Fitting an antibody to a patchwork of charges on a PilZ domain protein

An acidic loop, a sheet studded with basic side chains and an exposed aromatic ring make an awkward combination. A binder must pair with both kinds of charge and cover greasy surface without stranding polar groups. That is the problem posed by this site on a PilZ domain-containing protein from Candidatus Firestonebacteria, and our binder is an antibody Fv. None of these designs has been made or tested, so every structure and binding effect is a prediction.

Target: MFEKRRNSRVNTIVKVDIFNYFSGKFIANGYITDVSYGGMRVESNKHFGDEDDILLKFVLNNGQYFENIKGRIVRTGKESFTYFYAIKFIDVSLRDKIRLWFYSKKMAKSDLN

Starting design: VH: EVKLLESGPGLVQPSQTLSLTCTVSGFSVSSSTVSWVRQPPGKGLEWIAAINSFGDTGYNSALKSRLSINRDTSKSQVFLKMNSLQTEDTAIYFCTRRGNYRKKDYWGPGTMVTVSS VL: DIQMTQSPPSLSASLGDKVTITCQASQDISNTVAWYQQKPGKAPRQLIRYANKLVLGTPSRFSGSGSGRDFSFSISNVASEDIASYYCLQDLRLYTFGAGTKLEIK

Structure prediction before any mutation:
Amino acid sequence: MFEKRRNSRVNTIVKVDIFNYFSGKFIANGYITDVSYGGMRVESNKHFGDEDDILLKFVLNNGQYFENIKGRIVRTGKESFTYFYAIKFIDVSLRDKIRLWFYSKKMAKSDLN
Amino acid sequence: EVKLLESGPGLVQPSQTLSLTCTVSGFSVSSSTVSWVRQPPGKGLEWIAAINSFGDTGYNSALKSRLSINRDTSKSQVFLKMNSLQTEDTAIYFCTRRGNYRKKDYWGPGTMVTVSS
Amino acid sequence: DIQMTQSPPSLSASLGDKVTITCQASQDISNTVAWYQQKPGKAPRQLIRYANKLVLGTPSRFSGSGSGRDFSFSISNVASEDIASYYCLQDLRLYTFGAGTKLEIK
């Protein structure tokens, strides 16, 4: 009966912690629905008002850990009872860019099947 | 309509504390980042302090030891205090709501502060 | 702290000219630059953000470019209402204005 889930979503939803840019204090959790070397899409129940500068901390599905990643929100929207945020990465180290680039390439290949 | 209006003492003496108030309407101080920016006569703009929608604060590093920014959401006001005034602190002081990807910036008309003995 | 070195300090232009103002950041700031206009006796306003994105209501004769450390702001077809001072601002870490450029029409 639940075999319609044979294309079942591998749980690719990755948790992200979101922090105040000025103080580094925790604001909210969210879920990464897409990530590239240049940014991510996040869903959260938290409404951020019109703030566009945040810090991000997350562990990707390959176990790679990222912290103190500056994000700038460049688009928002609402989906039912959640909010989505399109976020551009700012001031990301070369090492972190490379790790994100390889991760995003591998995820793109996985989505082809 | 979004408006910001600065108020302050006008003339103050060196070593005194400056207290400025930014009164806003058309938006909540808890929904936006509000900054203070100053401009000495005939000179350029200098950002000095900000408070964001979460109540978190940022300061110009050269001035940080003398500055305090606070807000009262129920009165729609943002406050700036600056200790140990010197004549170099003479400037027009603006409050501004920072623009972002969806909203333009808004500025008050500024208030002149003269530090003179 | 991130410094913004803006040049020239002043410009004189004829109506219809194209003028260009530059800012150099003391470090790589990606595209985190905005450009502001301040007309005489008025408060500033933002014209451009993200180095090259016009804010809603900015005339298309204004443009910006650059990434990393070197940024340019241009006005094509200069008009009399463009008499103002212009400032770059970095917003990667807090905020720093450049020293400004005063534009006059001769």
């Amino acid at each position: 009966m639940f075999e319609k889930r044979r294309n079942s979503r591998v749980n690719t939803i990755v948790k992200v912690d979101i922090f105040n840019y000025f103080s580094g204090k925790f604001i909210a959790n969210g879920y990464i629905t897409d990530v590239s070397y240049g940014g991510m899409r996040v869903e959260s129940n938290k409404h951020f008002g019109d703030e566009d500068d945040i810090l991000l901390k997350f562990v990707l599905n390959n176990g790679q850990y990222f912290e103190n990643i500056k994000g700038r929100i460049v688009r928002t929207g609402k989906e039912s009872f959640t909010y989505f945020y399109a976020i551009k990465f700012i001031d990301v180290s070369l090492r972190d860019k490379i790790r994100l680039w390889f991760y995003s390439k591998k995820m793109a290949k996985s989505d082809l099947n | 309509e979004v408006k910001l209006l600065e108020s302050g003492p006008g003339l103050v003496q060196p070593s005194q504390t400056l207290s400025l108030t930014c009164t806003v309407s058309g938006f909540s101080v808890s929904s936006s980042t509000v900054s203070w920016v100053r401009q000495p006569p005939g000179k350029g703009l200098e950002w000095i302090a900000a408070i964001n929608s979460f109540g978190d604060t940022g300061y110009n590093s050269a001035l940080k030891s003398r500055l305090s920014i606070n807000r009262d959401t129920s009165k729609s006001q943002v406050f700036l205090k600056m200790n140990s005034l010197q004549t170099e602190d003479t400037a027009i002081y603006f409050c501004t709501r920072r623009g972002n990807y969806r909203k333009k910036d808004y500025w008050g008309p500024g208030t002149m502060v003269t530090v003179s003995s | 702290d991130i410094q913004m070195t803006q040049s020239p300090p002043s410009l004189s232009a004829s109506l219809g000219d194209k003028v260009t103002i530059t800012c150099q950041a003391s470090q790589d700031i990606s595209n985190t630059v905005a450009w502001y206009q301040q007309k005489p006796g008025k408060a500033p306003r933002q014209l451009i953000r993200y180095a090259n994105k016009l804010v809603l209501g900015t005339p298309s004769r204004f443009s910006g470019s650059g990434s990393g450390r070197d940024f340019s702001f241009s006005i094509s077809n200069v008009a009399s209402e463009d008499i103002a001072s212009y400032y770059c601002l970095q917003d990667l870490r807090l905020y720093t204005f450049g020293a400004g450029t005063k534009l006059e029409i001769k």

H: and L: mark the binder's heavy and light chains, each numbered sequentially, and residues without a prefix belong to the target. Each variant is built on the best design so far and compared with it.

1. Q: Can you help me understand how H:R98N affects recognition of the target? A: Predicted recognition suffers badly. H:R98, in CDR-H3, forms salt bridges with D52 and D53 of the acidic loop, despite lying near the positive R72. The asparagine variant cannot be placed reliably on the target, plausibly because a short, neutral amide supplies neither the reach nor the charge. The change is dropped.

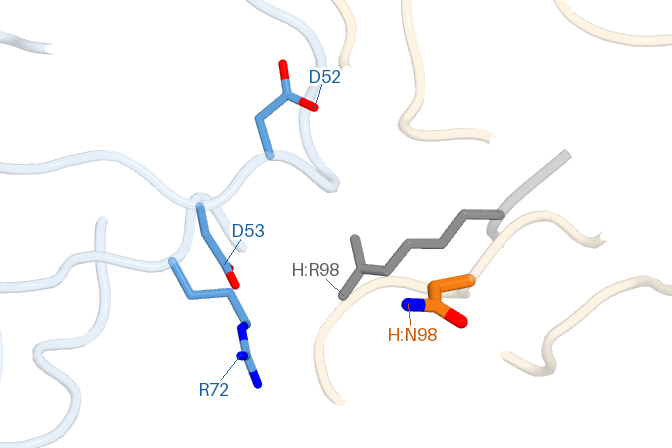
H:R98N near D52, D53 and R72, with the old side chain gray, the new one orange and target residues blue. Each close-up shows one of several predicted models, with close polar atoms joined by dashes; only those that persist from model to model count as bonds in the text.

2. Q: If we make L:T32I, do we lose affinity? A: No, predicted affinity stays about the same. Both side chains at this CDR-L1 position rest against I90. Isoleucine is the greasier partner, but it finds no new residue to touch, and hydrogen bonds from H:S32 and H:S53 to the acidic loop disappear. Threonine stays.

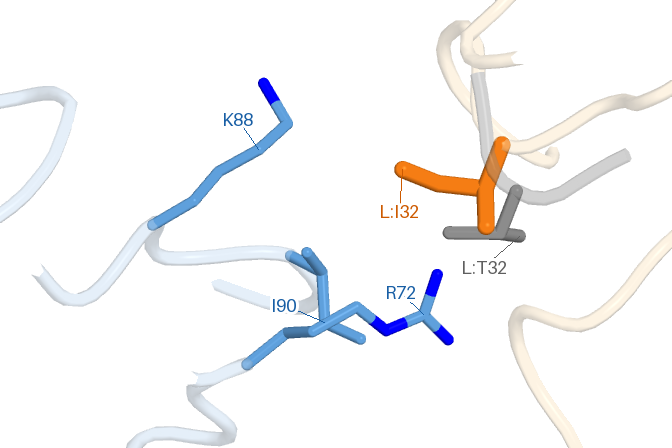
L:T32I with target residues R72, K88 and I90.

3. Q: Any binding penalty from H:T33Y + L:N31D? A: None; the model predicts a bonus. In CDR-H1, H:Y33 trades threonine's hydrogen bond to E51 for contact with the F22 ring. In CDR-L1, L:D31 turns a hydrogen bond with K88 into a salt bridge. H:S53 also gains hydrogen bonds to G49 and D52, while H:S31 and H:S32 lose theirs to D50. Ring against ring and acid against base both make sense, but we cannot divide the credit. Both changes are carried forward.

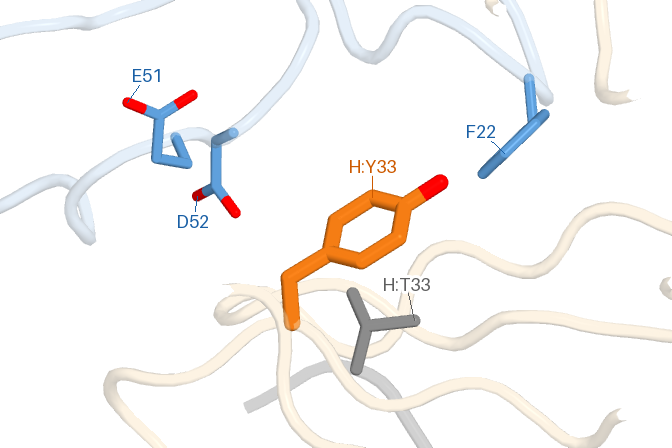
H:T33Y with target residues F22, E51 and D52.

4. Q: Verdict on L:L92R? A: Beneficial, by prediction. Leucine at this CDR-L3 position touches I90 and D91. Arginine gives up I90 but adds a salt bridge to D91 and a hydrogen bond to the V92 backbone, keeping the main-chain bond to K70. Elsewhere, L:Y50 gains a hydrogen bond to R72. Giving D91 a positive partner probably helps, and this becomes the best design so far.

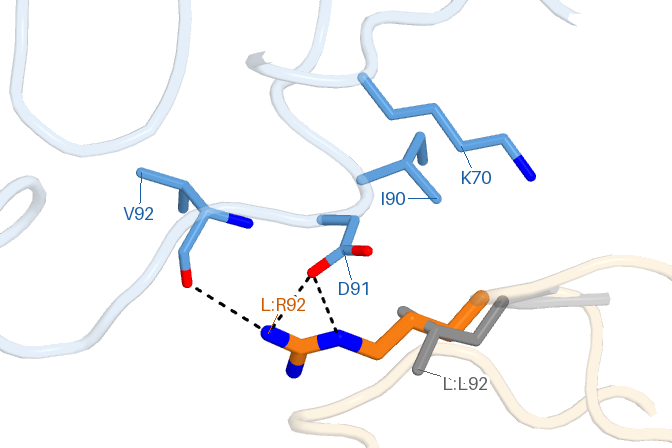
L:L92R with target residues K70, I90, D91 and V92.

5. Q: How does H:Y33P + H:S53W + L:Y50F change binding? A: It sharply erodes predicted binding. No dependable complex emerges, so we can only reason from the old contacts. Proline removes the ring beside F22, tryptophan puts bulk where a small serine bonds to G49 and D52, and phenylalanine lacks the hydroxyl that L:Y50 offers R72. Any of these could be responsible, and none is kept.

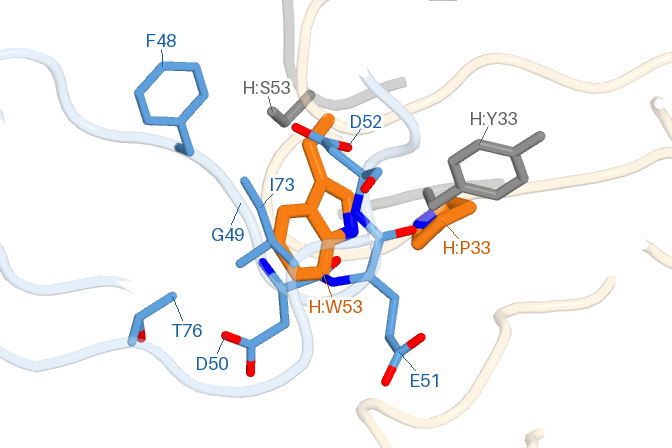
H:S53W and H:Y33P laid onto the earlier design's pose, with target residues including G49, D50, E51 and D52.

6. Q: Does H:Y33R + L:D91T + L:R92L bind more tightly than the best design so far? A: No; binding is predicted to be far weaker. The model again settles on no clear arrangement. The changes remove the aromatic partner of F22 and the salt bridges from L:D91 to R72 and from L:R92 to D91. Leucine at L:92 was workable earlier, so suspicion falls more on the other two changes, though neither is isolated. We keep none of them.

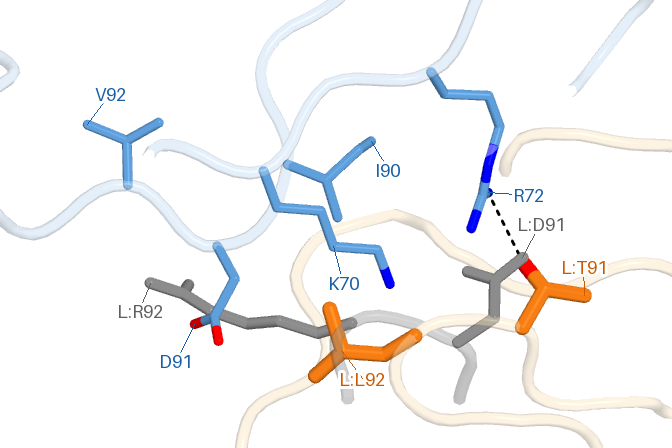
L:R92L and L:D91T with target residues K70, R72, I90, D91 and V92.

7. Q: I wonder what H:T57S + L:R92V does for recognition? A: Recognition is predicted to suffer. H:57, in CDR-H2, only grazes F22 as either residue. L:V92 keeps the main-chain bond to K70 and still touches D91, but loses the salt bridge and the bond to the V92 backbone. Those losses may matter in this setting, although CDR-H2 contacts shift too. The pair is set aside.

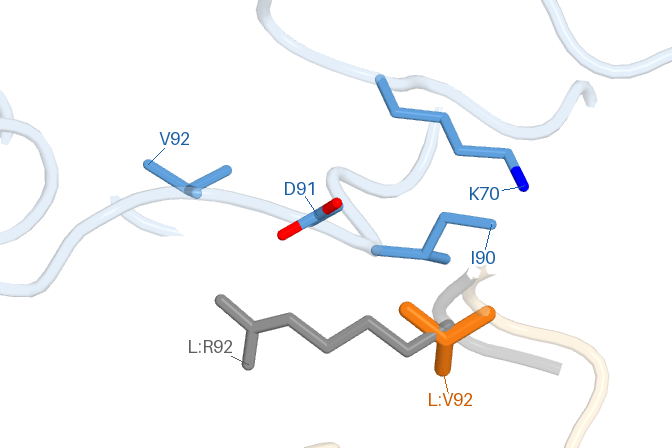
L:R92V with target residues K70, I90, D91 and V92.

8. Q: Do we lose affinity with H:Y101F + L:Y50F + L:L94M? A: Yes, computed affinity falls steeply. H:F101 sits more firmly against V74 than the tyrosine did, and L:M94 takes over leucine's contact with F22. L:F50, in CDR-L2, picks up I90 but cannot hydrogen bond to R72, and L:R93 slips away from D91. The missing hydroxyl at L:50 is a reasonable suspect, though it is never removed alone. All three changes are discarded.

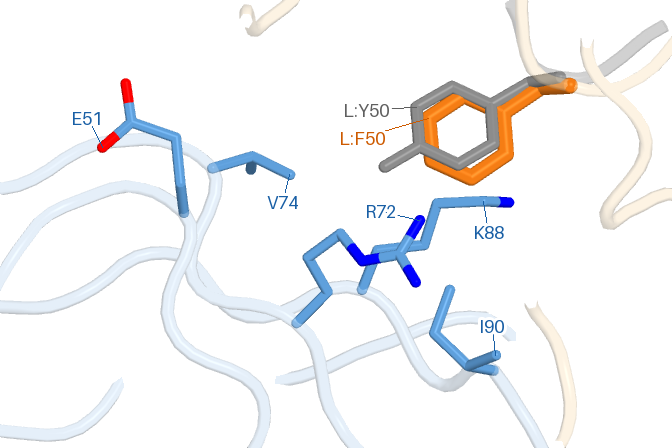
L:Y50F with target residues including R72, K88 and I90.

9. Q: Is there a binding penalty from H:D56E + L:T32I + L:R92T? A: Yes, a large predicted one. H:D56, in CDR-H2, hydrogen bonds to the backbone of F22 and S23 and to the S23 side chain. Glutamate still touches N20 and F22 but makes none of those bonds. L:T92 loses hold of D91, while L:I32 adds contact with K88. Since L:T32I was neutral alone, the lost polar contacts are the likelier cause. Nothing is carried forward.

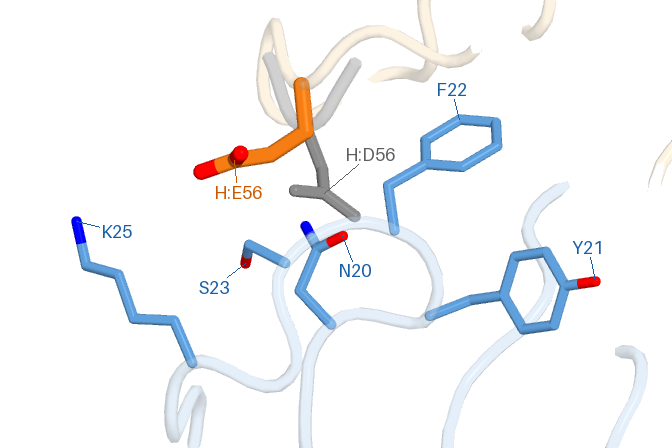
H:D56E with target residues N20, Y21, F22, S23 and K25.

10. Q: And the verdict on H:D56E alone? A: Strongly detrimental in the prediction. Glutamate now touches only N20, and the hydrogen bonds to F22 and S23 are gone. H:N52 also loses its bond to N20, and H:K103 its salt bridge to D50. The charge is unchanged, so with these neighbors the extra methylene seems to put the carboxylate out of register with the loop. Aspartate remains in place.

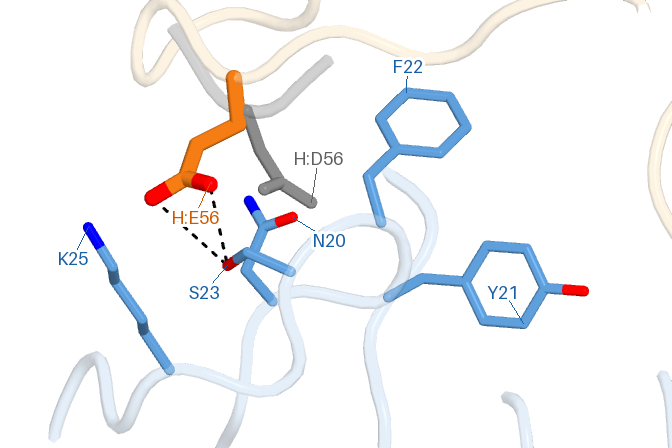
H:D56E on its own, with target residues N20, F22, S23 and K25.

11. Q: Briefly, what does H:S31Q + H:R98K + H:Y101I do to binding? A: It greatly erodes modelled binding. None of the new side chains makes lasting contact with the target. H:S31 and H:Y101 were only brushing it, whereas H:R98 had a salt bridge to D53 and a hydrogen bond to the E51 backbone. Lysine keeps the charge but lacks arginine's broad set of hydrogen bond donors. That may matter, but the other changes cloud the comparison. The variant is dropped.

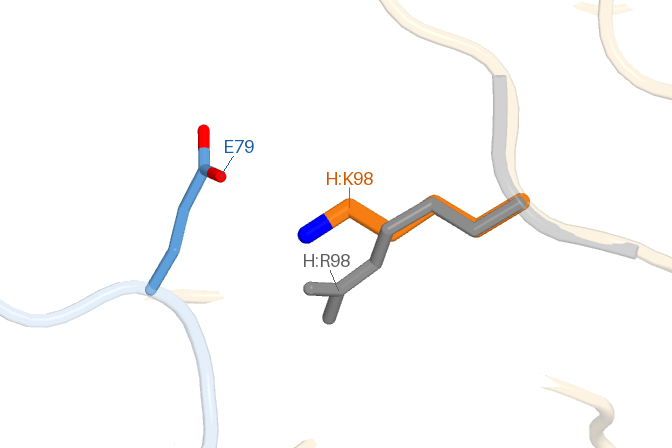
H:R98K with the old binder laid onto the new pose and target residue E79 drawn.

12. Q: Does the H:G58A variant grip the target more tightly than the best design so far? A: No; its predicted binding is much weaker. H:G58, in CDR-H2, lies just at the edge of F22, and with alanine there the model finds no convincing way to dock the binder. So faint a contact does not explain so large an effect. Glycine is retained.

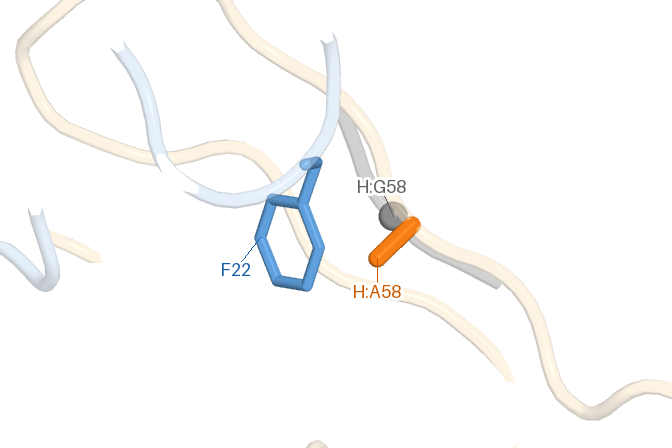
H:G58A laid onto the earlier design's pose, beside target residue F22.

13. Q: Could you walk me through the effect of H:N52D + H:D56E + H:T57S on recognition? A: Predicted recognition improves. H:D52 keeps the hydrogen bond to N20 and adds contact with F22, despite sitting near the target's own negative D52. H:E56 lies along N20, F22 and S23 and reaches K25 for a salt bridge, while H:S57 still only skims F22. H:K103 gains a salt bridge to E51. The glutamate that was so costly alone now has a partner, perhaps because its altered neighbors reposition the loop. All three changes are carried forward.

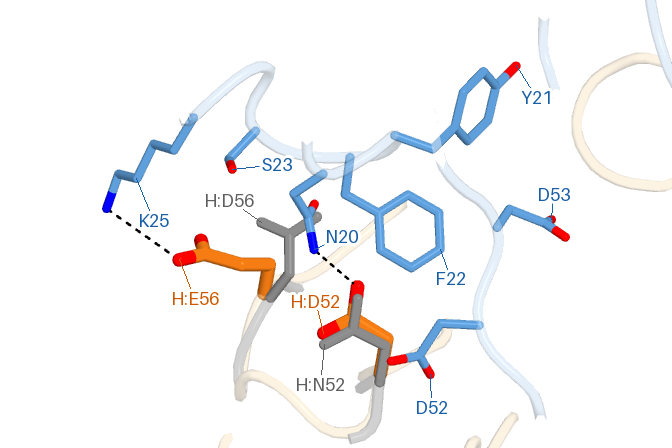
H:D56E and H:N52D with target residues including N20, F22, S23, K25 and D52.

14. Q: If we make H:R98L, does affinity drop? A: Yes, the computed affinity falls. Arginine bonds to the E51 backbone and pairs with D53, while leucine holds on to nothing. Removing the positive charge near R72 evidently does not make up for that. Together with the asparagine and lysine variants, this suggests that the acidic loop favors arginine's combination of reach, charge and hydrogen bonding. H:R98 stays.

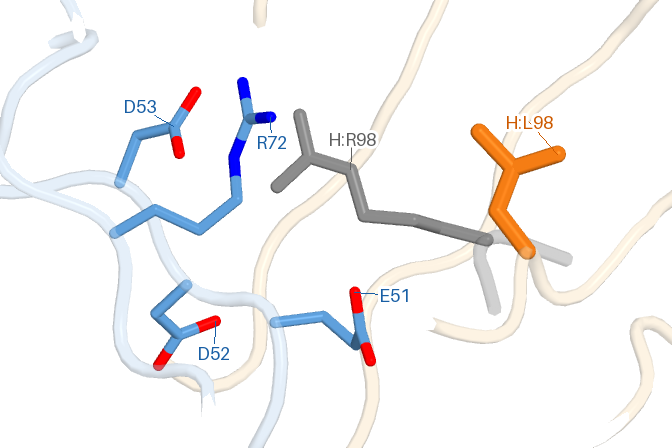
H:R98L with target residues E51, D52, D53 and R72.

15. Q: Any cost in binding from H:D52H + H:S57L? A: Yes, a heavy one is predicted, and the binder's position becomes uncertain. H:D52 occupies a spot among N20, F22 and the target's D52, while H:S57 hardly meets the target. Histidine would relieve the acid-acid proximity, but both replacements are bulkier and may crowd CDR-H2. Neither is kept.

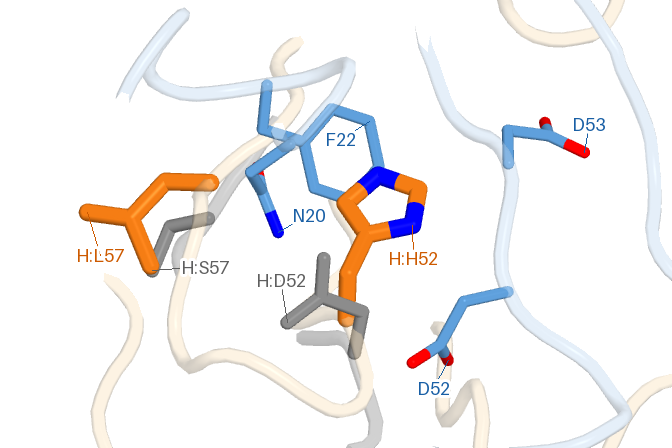
H:D52H and H:S57L laid onto the earlier design's pose, with target residues N20, F22, D52 and D53.

16. Q: What is the verdict on H:V29L + H:G58A + L:R92V? A: Predicted to be beneficial. H:29, in CDR-H1, stays off the target as either residue. H:A58 now presses its methyl against F22. L:V92 gives up the salt bridge to D91 but still touches it and keeps the main-chain bond to K70, and the neighboring L:R93 pairs with D91 in this design. Both H:G58A and L:R92V appeared in weaker variants earlier, so the reworked CDR-H2 or H:L29 may be what accommodates them. The contacts cannot settle which, and all three changes are kept.

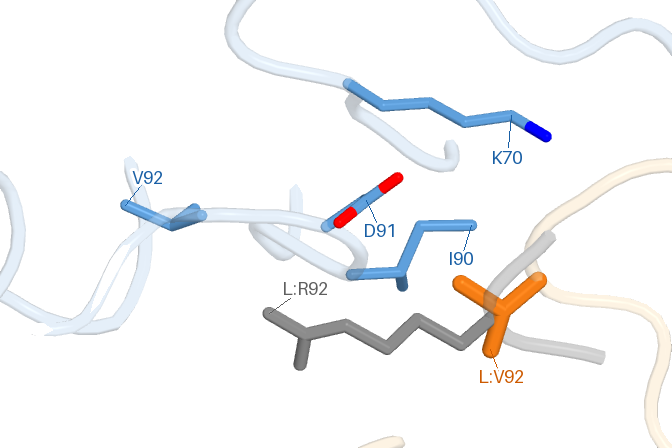
L:R92V with K70, I90, D91 and V92 of the target.

Variant 16 is the best design overall, with a confidently modelled interface and far better predicted binding than the start. It carries H:V29L + H:T33Y + H:N52D + H:D56E + H:T57S + H:G58A + L:N31D + L:L92V.

Final design: VH: EVKLLESGPGLVQPSQTLSLTCTVSGFSLSSSYVSWVRQPPGKGLEWIAAIDSFGESAYNSALKSRLSINRDTSKSQVFLKMNSLQTEDTAIYFCTRRGNYRKKDYWGPGTMVTVSS VL: DIQMTQSPPSLSASLGDKVTITCQASQDISDTVAWYQQKPGKAPRQLIRYANKLVLGTPSRFSGSGSGRDFSFSISNVASEDIASYYCLQDVRLYTFGAGTKLEIK

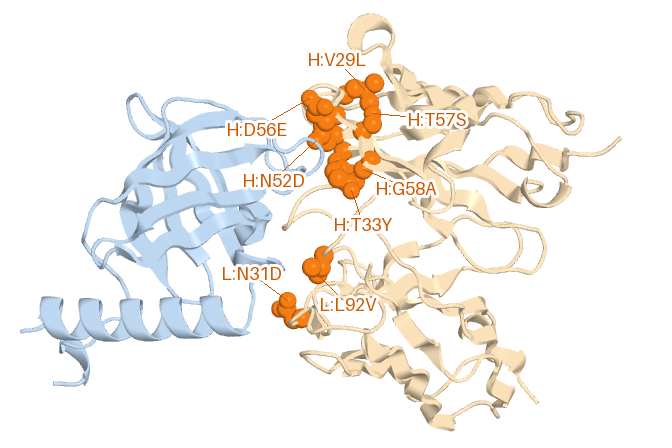
The whole final complex, with the target pale blue, the binder pale orange and side chains that differ from the start as orange spheres.

So what does this target want? The predictions favor answering each charged patch with its opposite. On the acidic loop, H:R98 pairs with D53 and H:R97 with E51, supported by hydrogen bonds from H:S53 and H:N100. On the basic side, L:D31 meets K88, while L:D91 and the hydroxyl of L:Y50 hold R72. The target's D91 has an arginine partner in CDR-L3, at either L:92 or L:93, in the later leading designs.

Around F22, the predictions favor a close-fitting pocket built from the H:Y33 ring, H:A50, H:A58 and L:L94. Beside it, H:52 does well with a compact polar group for N20, and H:56 with an acid: aspartate bonding to S23 or, with H:D52 and H:S57 present, glutamate reaching K25.

They disfavor replacing H:R98, and they disfavor the combinations that put bulk at H:52, H:53 or H:57 or strip polar groups from L:50 and L:91. Above all, they warn against judging H:56, H:58 or L:92 apart from the rest of the binder, since the same side chain can appear in a weaker design in one setting and a stronger one in another.